# Changing a minibinder against glycine cleavage system H protein

How can a small helical protein grip a surface that mixes acidic side chains with hydrophobic ones? Carboxylates need polar partners to make up for the water they lose on binding, while nonpolar groups need a close fit. This site on glycine cleavage system H protein presents both to a 93-residue minibinder.

Target sequence: MSGLKFTEDHEWLSMESDEIGVVGITDYAQAQLGDLVFVELPEVGREVSQGEDIGVVESVKTASDIKSPVSGVVVAVNEALSDEPGKVNEDPTGEGWIYKISLSNASEVESLMDDAAYKALTGE

Starting binder: SRRAVRRYARRAEKAIEKAKAVRGKDEGRFRNILRILTFLLIRYIEAMKSKSRKLKRYKRNLEYIFENIQRIEDLDKVFEYLLEVYADLKRRS

Backbone model:
Amino acid sequence: MSGLKFTEDHEWLSMESDEIGVVGITDYAQAQLGDLVFVELPEVGREVSQGEDIGVVESVKTASDIKSPVSGVVVAVNEALSDEPGKVNEDPTGEGWIYKISLSNASEVESLMDDAAYKALTGE
Amino acid sequence: SRRAVRRYARRAEKAIEKAKAVRGKDEGRFRNILRILTFLLIRYIEAMKSKSRKLKRYKRNLEYIFENIQRIEDLDKVFEYLLEVYADLKRRS
Repeated sequence: MSGLKFTEDHEWLSMESDEIGVVGITDYAQAQLGDLVFVELPEVGREVSQGEDIGVVESVKTASDIKSPVSGVVVAVNEALSDEPGKVNEDPTGEGWIYKISLSNASEVESLMDDAAYKALTGE
Repeated sequence: SRRAVRRYARRAEKAIEKAKAVRGKDEGRFRNILRILTFLLIRYIEAMKSKSRKLKRYKRNLEYIFENIQRIEDLDKVFEYLLEVYADLKRRS
């Protein structure tokens, strides 16, 4: 509900509960990539460390890794993106969410950028 | 590279599985998956870096499909062609 957290690699994290985070790519990132044609989703049940490559987004022009903002276990993926990757372009922080993660180290959230720090990174 | 070739082959295989699961059940969804599969096969060919005339012809045909998928009526024929291309690419790689 409250403000998003961000990574230098243009992922966002929104805490859905104390234990579950929702992850996607930022509006800045989708604009830089252009229209997405393919999203590689992680498998549910996969354990990942903070900063680990967990998925891929591809446009006609380029491909980019999605890195996990936090350590944890993948608990859900946005299956609609398998058929409609353009939802990431249309609504990156809403319907374009990519996966949900059960955090194994909640303190890692404090290491992420808030909105002000992220705006400074992207020059907004 | 060989890593990129293996990656696109795996992605294409997963897209094929999904296409089979929705075939005959949801035409819009099937069309979307075929567009994604077409894209993945183009990338697969590009990753192989082959000068084969046959692979160049596949790529040209796939590019036509990708650009026109929204207007193509016979999606089953498209899918059968994509399966043929995938099978040949896998045999060659």

All structures and outcomes here come from computation, and none from experiment. Each mutant is compared with the incumbent, the best design so far.

## L to H at position 40

Problem: Evaluate L to H at position 40: better binder, worse binder, or equivalent?

Solution: Worse, by prediction. Both side chains pack against target F38 from helix 2, but with histidine, binder I36 loses target P85 and binder F39 loses target F38. The polar ring probably unsettles its neighbors.

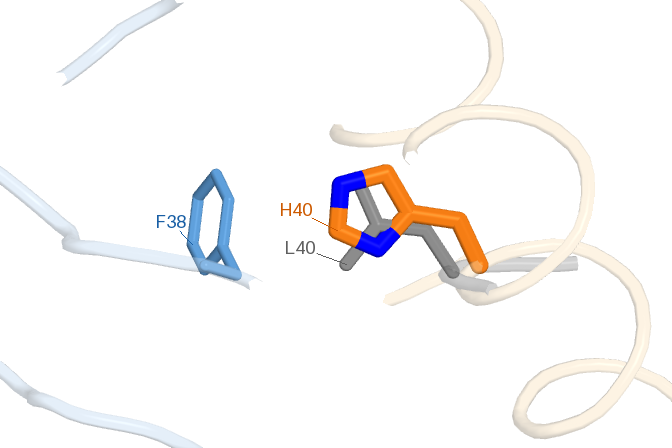
L to H at position 40 beside target F38, with the old side chain gray, the new one orange and target residues blue. The close-ups each come from a single predicted structure, whose polar contacts are dashed; some don't hold up in repeat predictions, and the text doesn't count them.

## Y to I at position 8

Problem: Is Y to I at position 8 expected to enhance or reduce affinity?

Solution: It is expected to reduce it greatly. Binder Y8, in helix 1, lies against target E58 and hydrogen-bonds to it. Isoleucine offers that carboxylate no polar partner, which may explain why no reliable complex emerges.

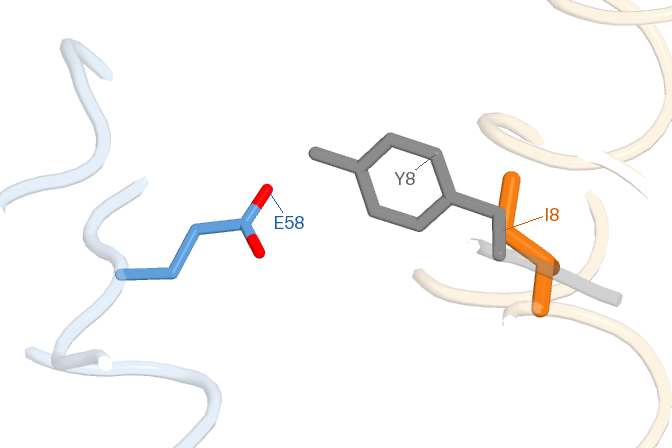
Y to I at position 8, with target E58.

## R to V at position 11, N to R at position 32

Problem: With R to V at position 11 and N to R at position 32, does the mutant retain less affinity than the incumbent?

Solution: Yes, far less is predicted. In helix 1, binder R11 packs against target F38 and forms salt bridges with E40 and E58, which valine cannot make. In helix 2, binder N32 only grazes target D83 and E84. The mutant's placement is uncertain, and neither change can be blamed individually.

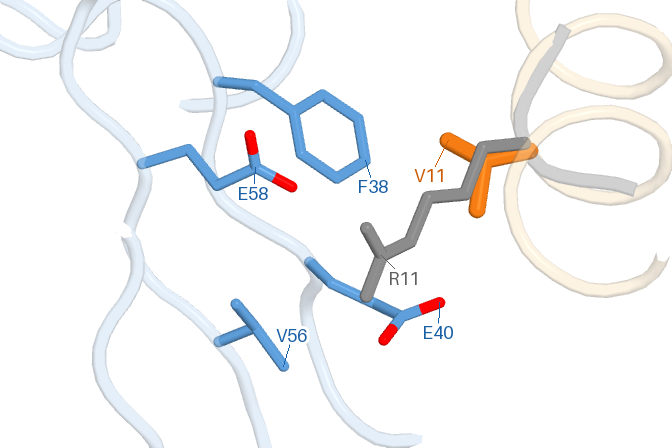
R to V at position 11, overlaid on the incumbent's pose, with target F38, E40, V56 and E58.

## F to L at position 39

Problem: Is F to L at position 39 worth making?

Solution: Probably not; binding is predicted to fall sharply. From helix 2, binder F39 spans target V37, F38, E58 and S59. The mutant has no dependable pose, suggesting that leucine is too small to replace the ring.

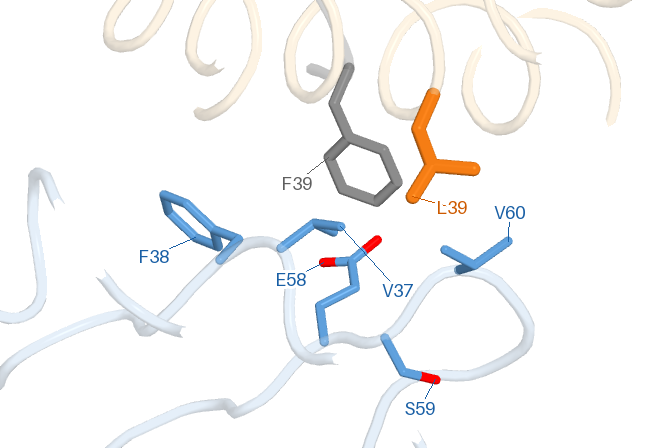
F to L at position 39, with target V37, F38, E58, S59 and V60.

## K to R at position 20, F to H at position 66

Problem: Do K to R at position 20 and F to H at position 66 weaken the binder?

Solution: Yes, weaker binding is predicted. Binder position 20, in helix 1, has no lasting target contact either way. In helix 3, binder F66 packs against target V37 and V60, which histidine merely brushes. That loss is the likelier cause, though it is not isolated.

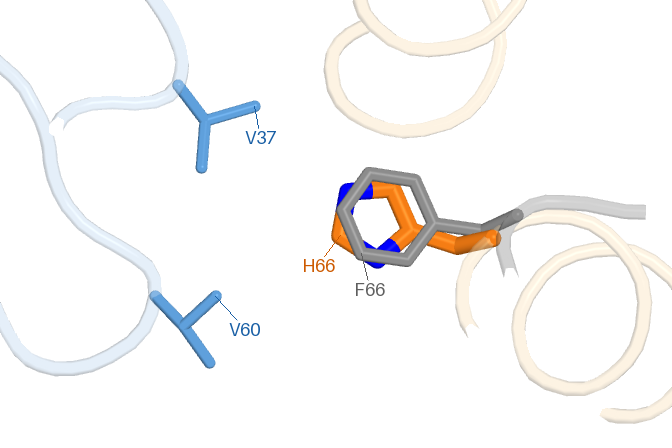
F to H at position 66, with target V37 and V60.

## L to M at position 40

Problem: Evaluate L to M at position 40: better, worse, or equivalent?

Solution: A worse binder is predicted. Methionine still meets target F38, but binder F39 loses that contact and binder Y8 stops packing against target E58. Leucine's branched shape seems to matter as well as its hydrophobicity.

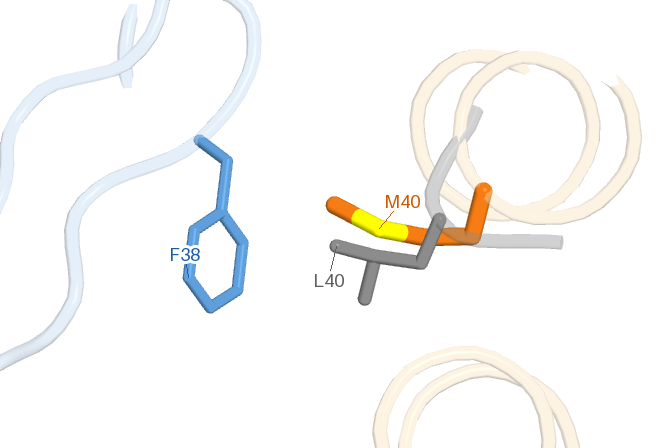
L to M at position 40, with target F38.

## L to Y at position 40

Problem: Should L to Y at position 40 enhance or reduce affinity?

Solution: A large reduction is expected, with no trustworthy pose. The bulky ring may not fit where leucine meets target F38. Binder L40 stays.

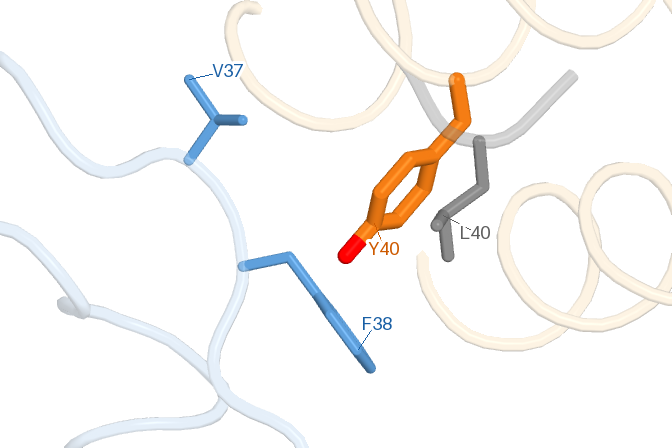
L to Y at position 40, with target V37 and F38.

## N to D at position 32

Problem: Does N to D at position 32 leave less affinity than the incumbent has?

Solution: Yes, much less is predicted, and the docking is unresolved. Asparagine hardly reaches target D83 and E84, but a negative charge near these acids would probably repel them.

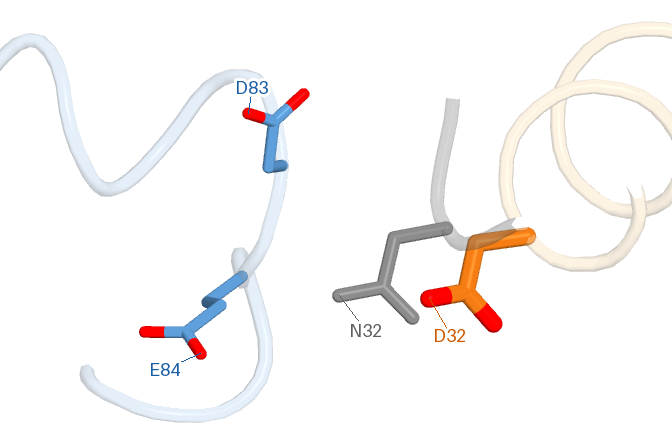
N to D at position 32, with target D83 and E84.

## R to M at position 43

Problem: Is R to M at position 43 worthwhile?

Solution: Probably not; a steep fall in binding is predicted. From helix 2, binder R43 forms a salt bridge with target E58 and hydrogen-bonds to the backbone of S59 and V60. Methionine, lacking both charge and donor groups, keeps no stable contact.

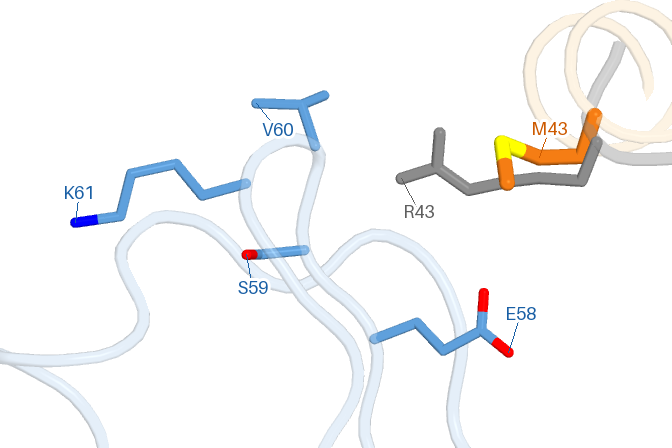
R to M at position 43, with target E58, S59, V60 and K61.

## Y to R at position 8, K to G at position 49

Problem: Do Y to R at position 8 and K to G at position 49 make a weaker binder?

Solution: No, a stronger one is predicted, and it becomes the incumbent. Binder R8 replaces tyrosine's hydrogen bond and packing with a salt bridge to target E58, while binder R11 loses its own bridge to that acid. Binder position 49, in a loop, makes no persistent contact before or after. The new charge pair plausibly helps, but glycine may contribute too.

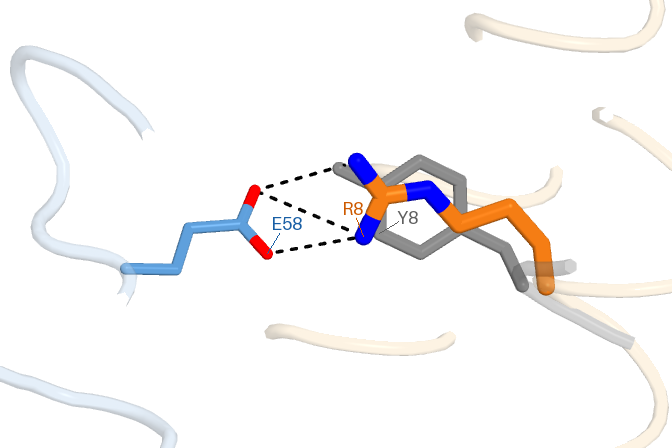
Y to R at position 8, with target E58.

## I to E at position 36

Problem: Evaluate I to E at position 36: better, worse, or equivalent?

Solution: Far worse, by prediction, with no convincing complex. Binder I36, in helix 2, rests against target D83 and P85. Glutamate probably sacrifices that packing while setting one negative charge beside another.

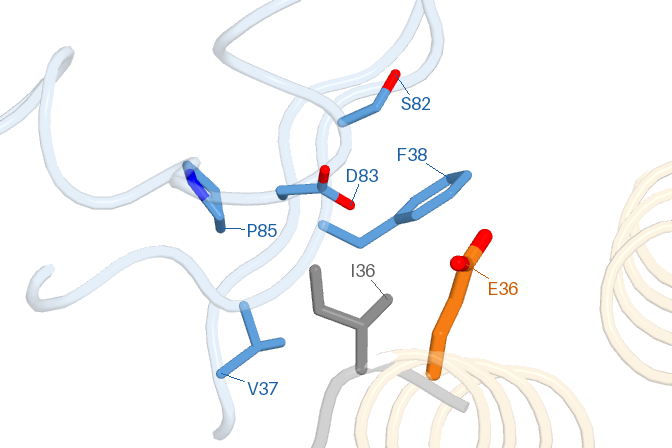
I to E at position 36, with target V37, F38, S82, D83 and P85.

## N to R at position 32

Problem: Is N to R at position 32 expected to enhance or reduce affinity?

Solution: It is expected to enhance it, and the change is kept. Where asparagine made only glancing contact, arginine packs against target D83 and E84, forms a salt bridge with D83 and hydrogen-bonds to its backbone. Binder K14 also gains a bridge to target E43, and binder R29 gains packing against target D83. Length and positive charge appear to suit this spot, although the same change fared badly alongside V11 in the starting binder.

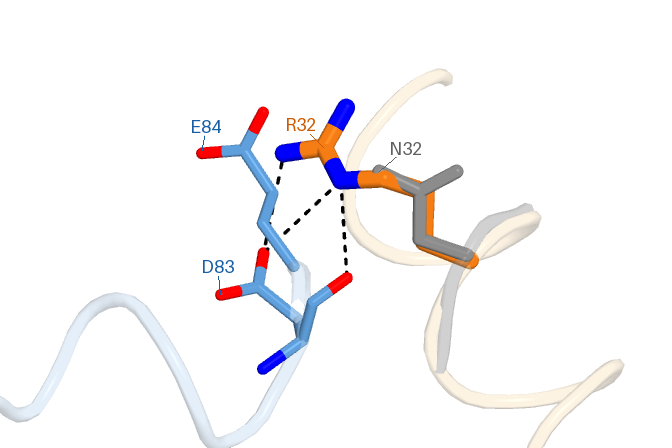
N to R at position 32, with target D83 and E84.

## G to K at position 49, K to L at position 59

Problem: With G to K at position 49 and K to L at position 59, does the mutant retain less affinity?

Solution: Yes, far less is predicted. The binder adopts a different pose, yet neither its loop position 49 nor its helix 3 position 59 holds the target before or after. The contacts do not explain this result.

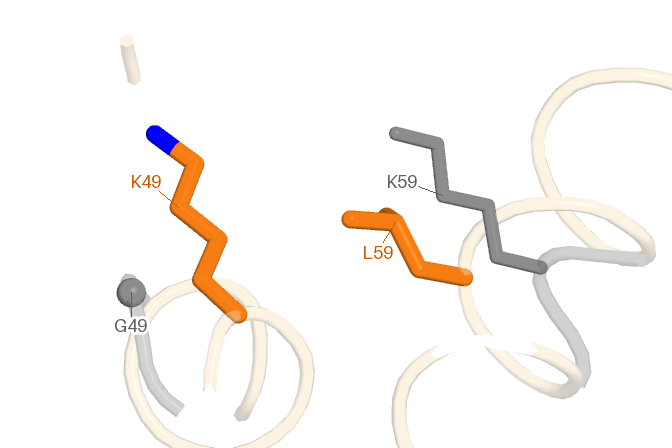
G to K at position 49 and K to L at position 59, with the incumbent overlaid on the mutant's pose and no target residue close enough to draw.

## R to S at position 11, R to Y at position 29

Problem: Are R to S at position 11 and R to Y at position 29 worth making?

Solution: Probably not; binding is predicted to drop heavily, and no clear pose emerges. In the incumbent, binder R11 packs against target F38 and pairs with E40, while binder R29, in helix 2, packs against and pairs with target D83. Both charges go at once, so their effects cannot be separated.

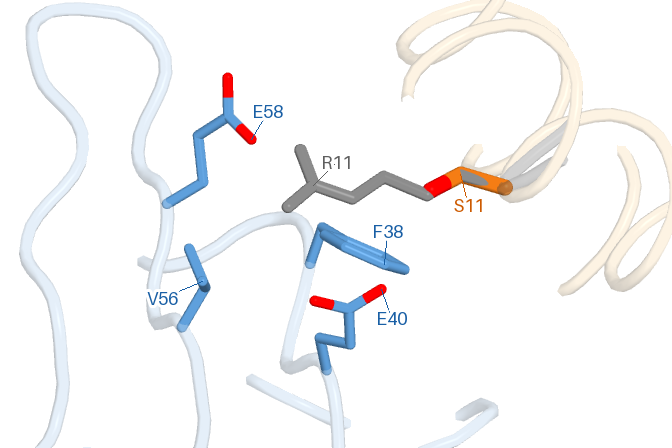
R to S at position 11, overlaid on the incumbent's pose, with target F38, E40, V56 and E58.

## R to N at position 43

Problem: Does R to N at position 43 weaken the binder?

Solution: Yes, it is predicted to be much weaker. Asparagine hydrogen-bonds to target E58, and binder R11 regains its bridge there. This apparently cannot replace R43's salt bridge and its hold on the backbone of target S59 and V60.

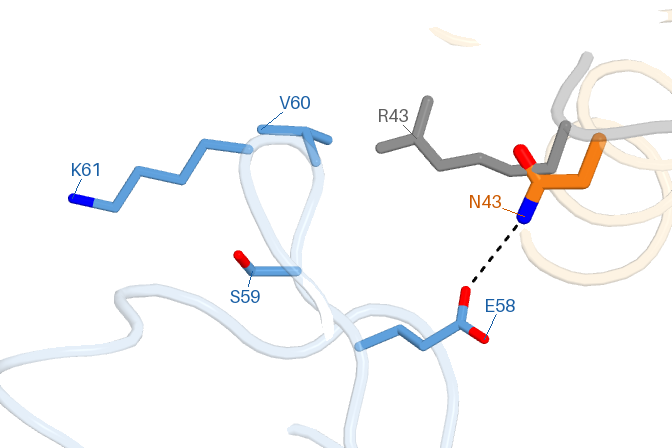
R to N at position 43, with target E58, S59, V60 and K61.

## R to K at position 32, I to L at position 36, F to E at position 39

Problem: Evaluate R to K at position 32, I to L at position 36 and F to E at position 39 together: better, worse, or equivalent?

Solution: Far worse is the prediction, with no settled pose. The original side chains cover target D83, E84 and P85, as well as the patch around F38. Swapping the binder's ring for an acid near target E58 looks most damaging, but no change is isolated.

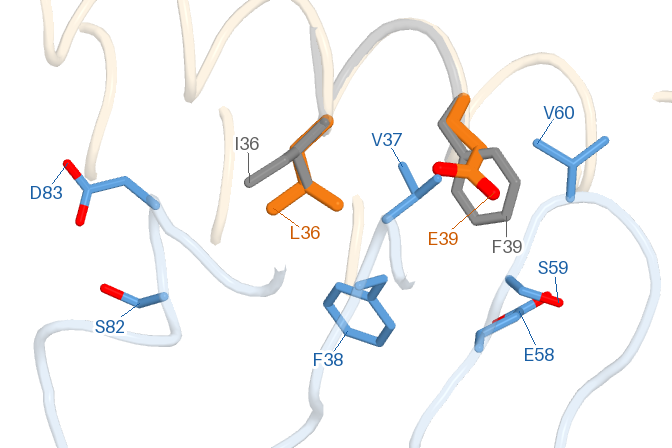
F to E at position 39 and I to L at position 36, overlaid on the incumbent's pose, with target residues including V37, F38, E58 and D83.

## F to S at position 39

Problem: Should F to S at position 39 enhance or reduce affinity?

Solution: It is expected to reduce it severely, leaving the pose in doubt. Small, polar serine presumably cannot cover target V37, F38, E58 and S59 as phenylalanine does.

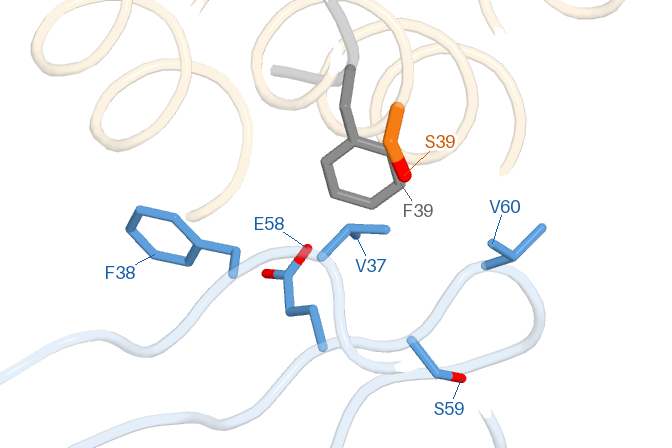
F to S at position 39, with target V37, F38, E58, S59 and V60.

## R to V at position 11, I to L at position 33, E to Q at position 46

Problem: With R to V at position 11, I to L at position 33 and E to Q at position 46, does the mutant retain less affinity?

Solution: No, it is predicted to hold more, and it becomes the incumbent. Binder V11 gives up arginine's salt bridge but packs against target F38 and E40. In helix 2, binder L33 keeps isoleucine's contact with target D83, while position 46 remains without a regular partner and sheds a negative charge.

Binder R7 gains packing against target V56 and a bridge to E58, and binder K18 gains a bridge to target E79. Nearby arginines may now make R11's charge dispensable, but no single change can take the credit.

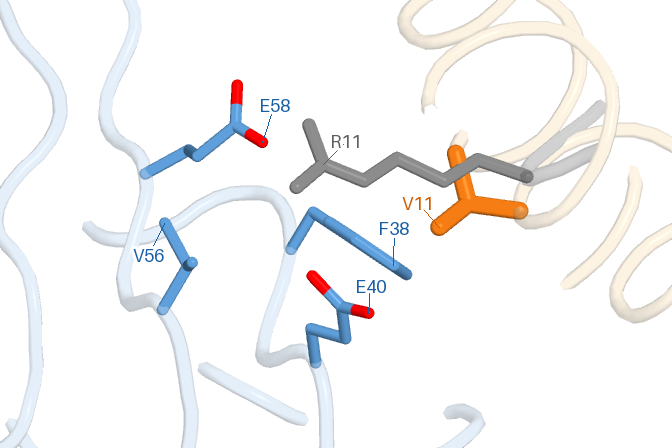
R to V at position 11, with target F38, E40, V56 and E58.

## The resulting design

This incumbent is the best overall, with a confidently modelled interface and far better predicted binding than the starting design. It carries R8, V11, R32, L33, Q46 and G49.

Final binder: SRRAVRRRARVAEKAIEKAKAVRGKDEGRFRRLLRILTFLLIRYIQAMGSKSRKLKRYKRNLEYIFENIQRIEDLDKVFEYLLEVYADLKRRS

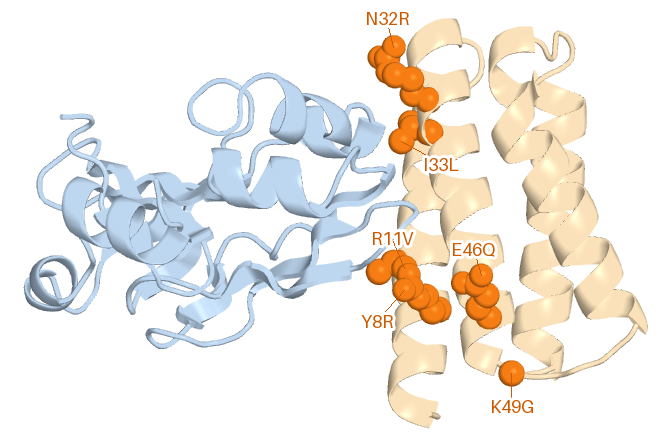
The final complex, with the target pale blue, the binder pale orange and side chains that differ from the start as orange spheres.

## What this target wants from a binder

The predictions favor a closely fitted hydrophobic center. Binder F39 supplies a broad ring over target V37 and F38, L40 a branched chain against F38, and I36 nonpolar packing that reaches P85. Binder F66 covers target V37 and V60, though it was only changed as part of a pair.

Around that center, they favor long, positive side chains. Binder R43 holds target E58 and the neighboring backbone, and R32 engages target D83. Binder position 8 appears to need a polar partner for target E58. Binder R7, R10, K14, K18 and R29 add further modelled salt bridges, and in that company position 11 can be valine.

The predictions argue against acids at binder positions 32 and 36, smaller side chains at 39, neutral replacements at 43, and histidine, methionine or tyrosine at 40.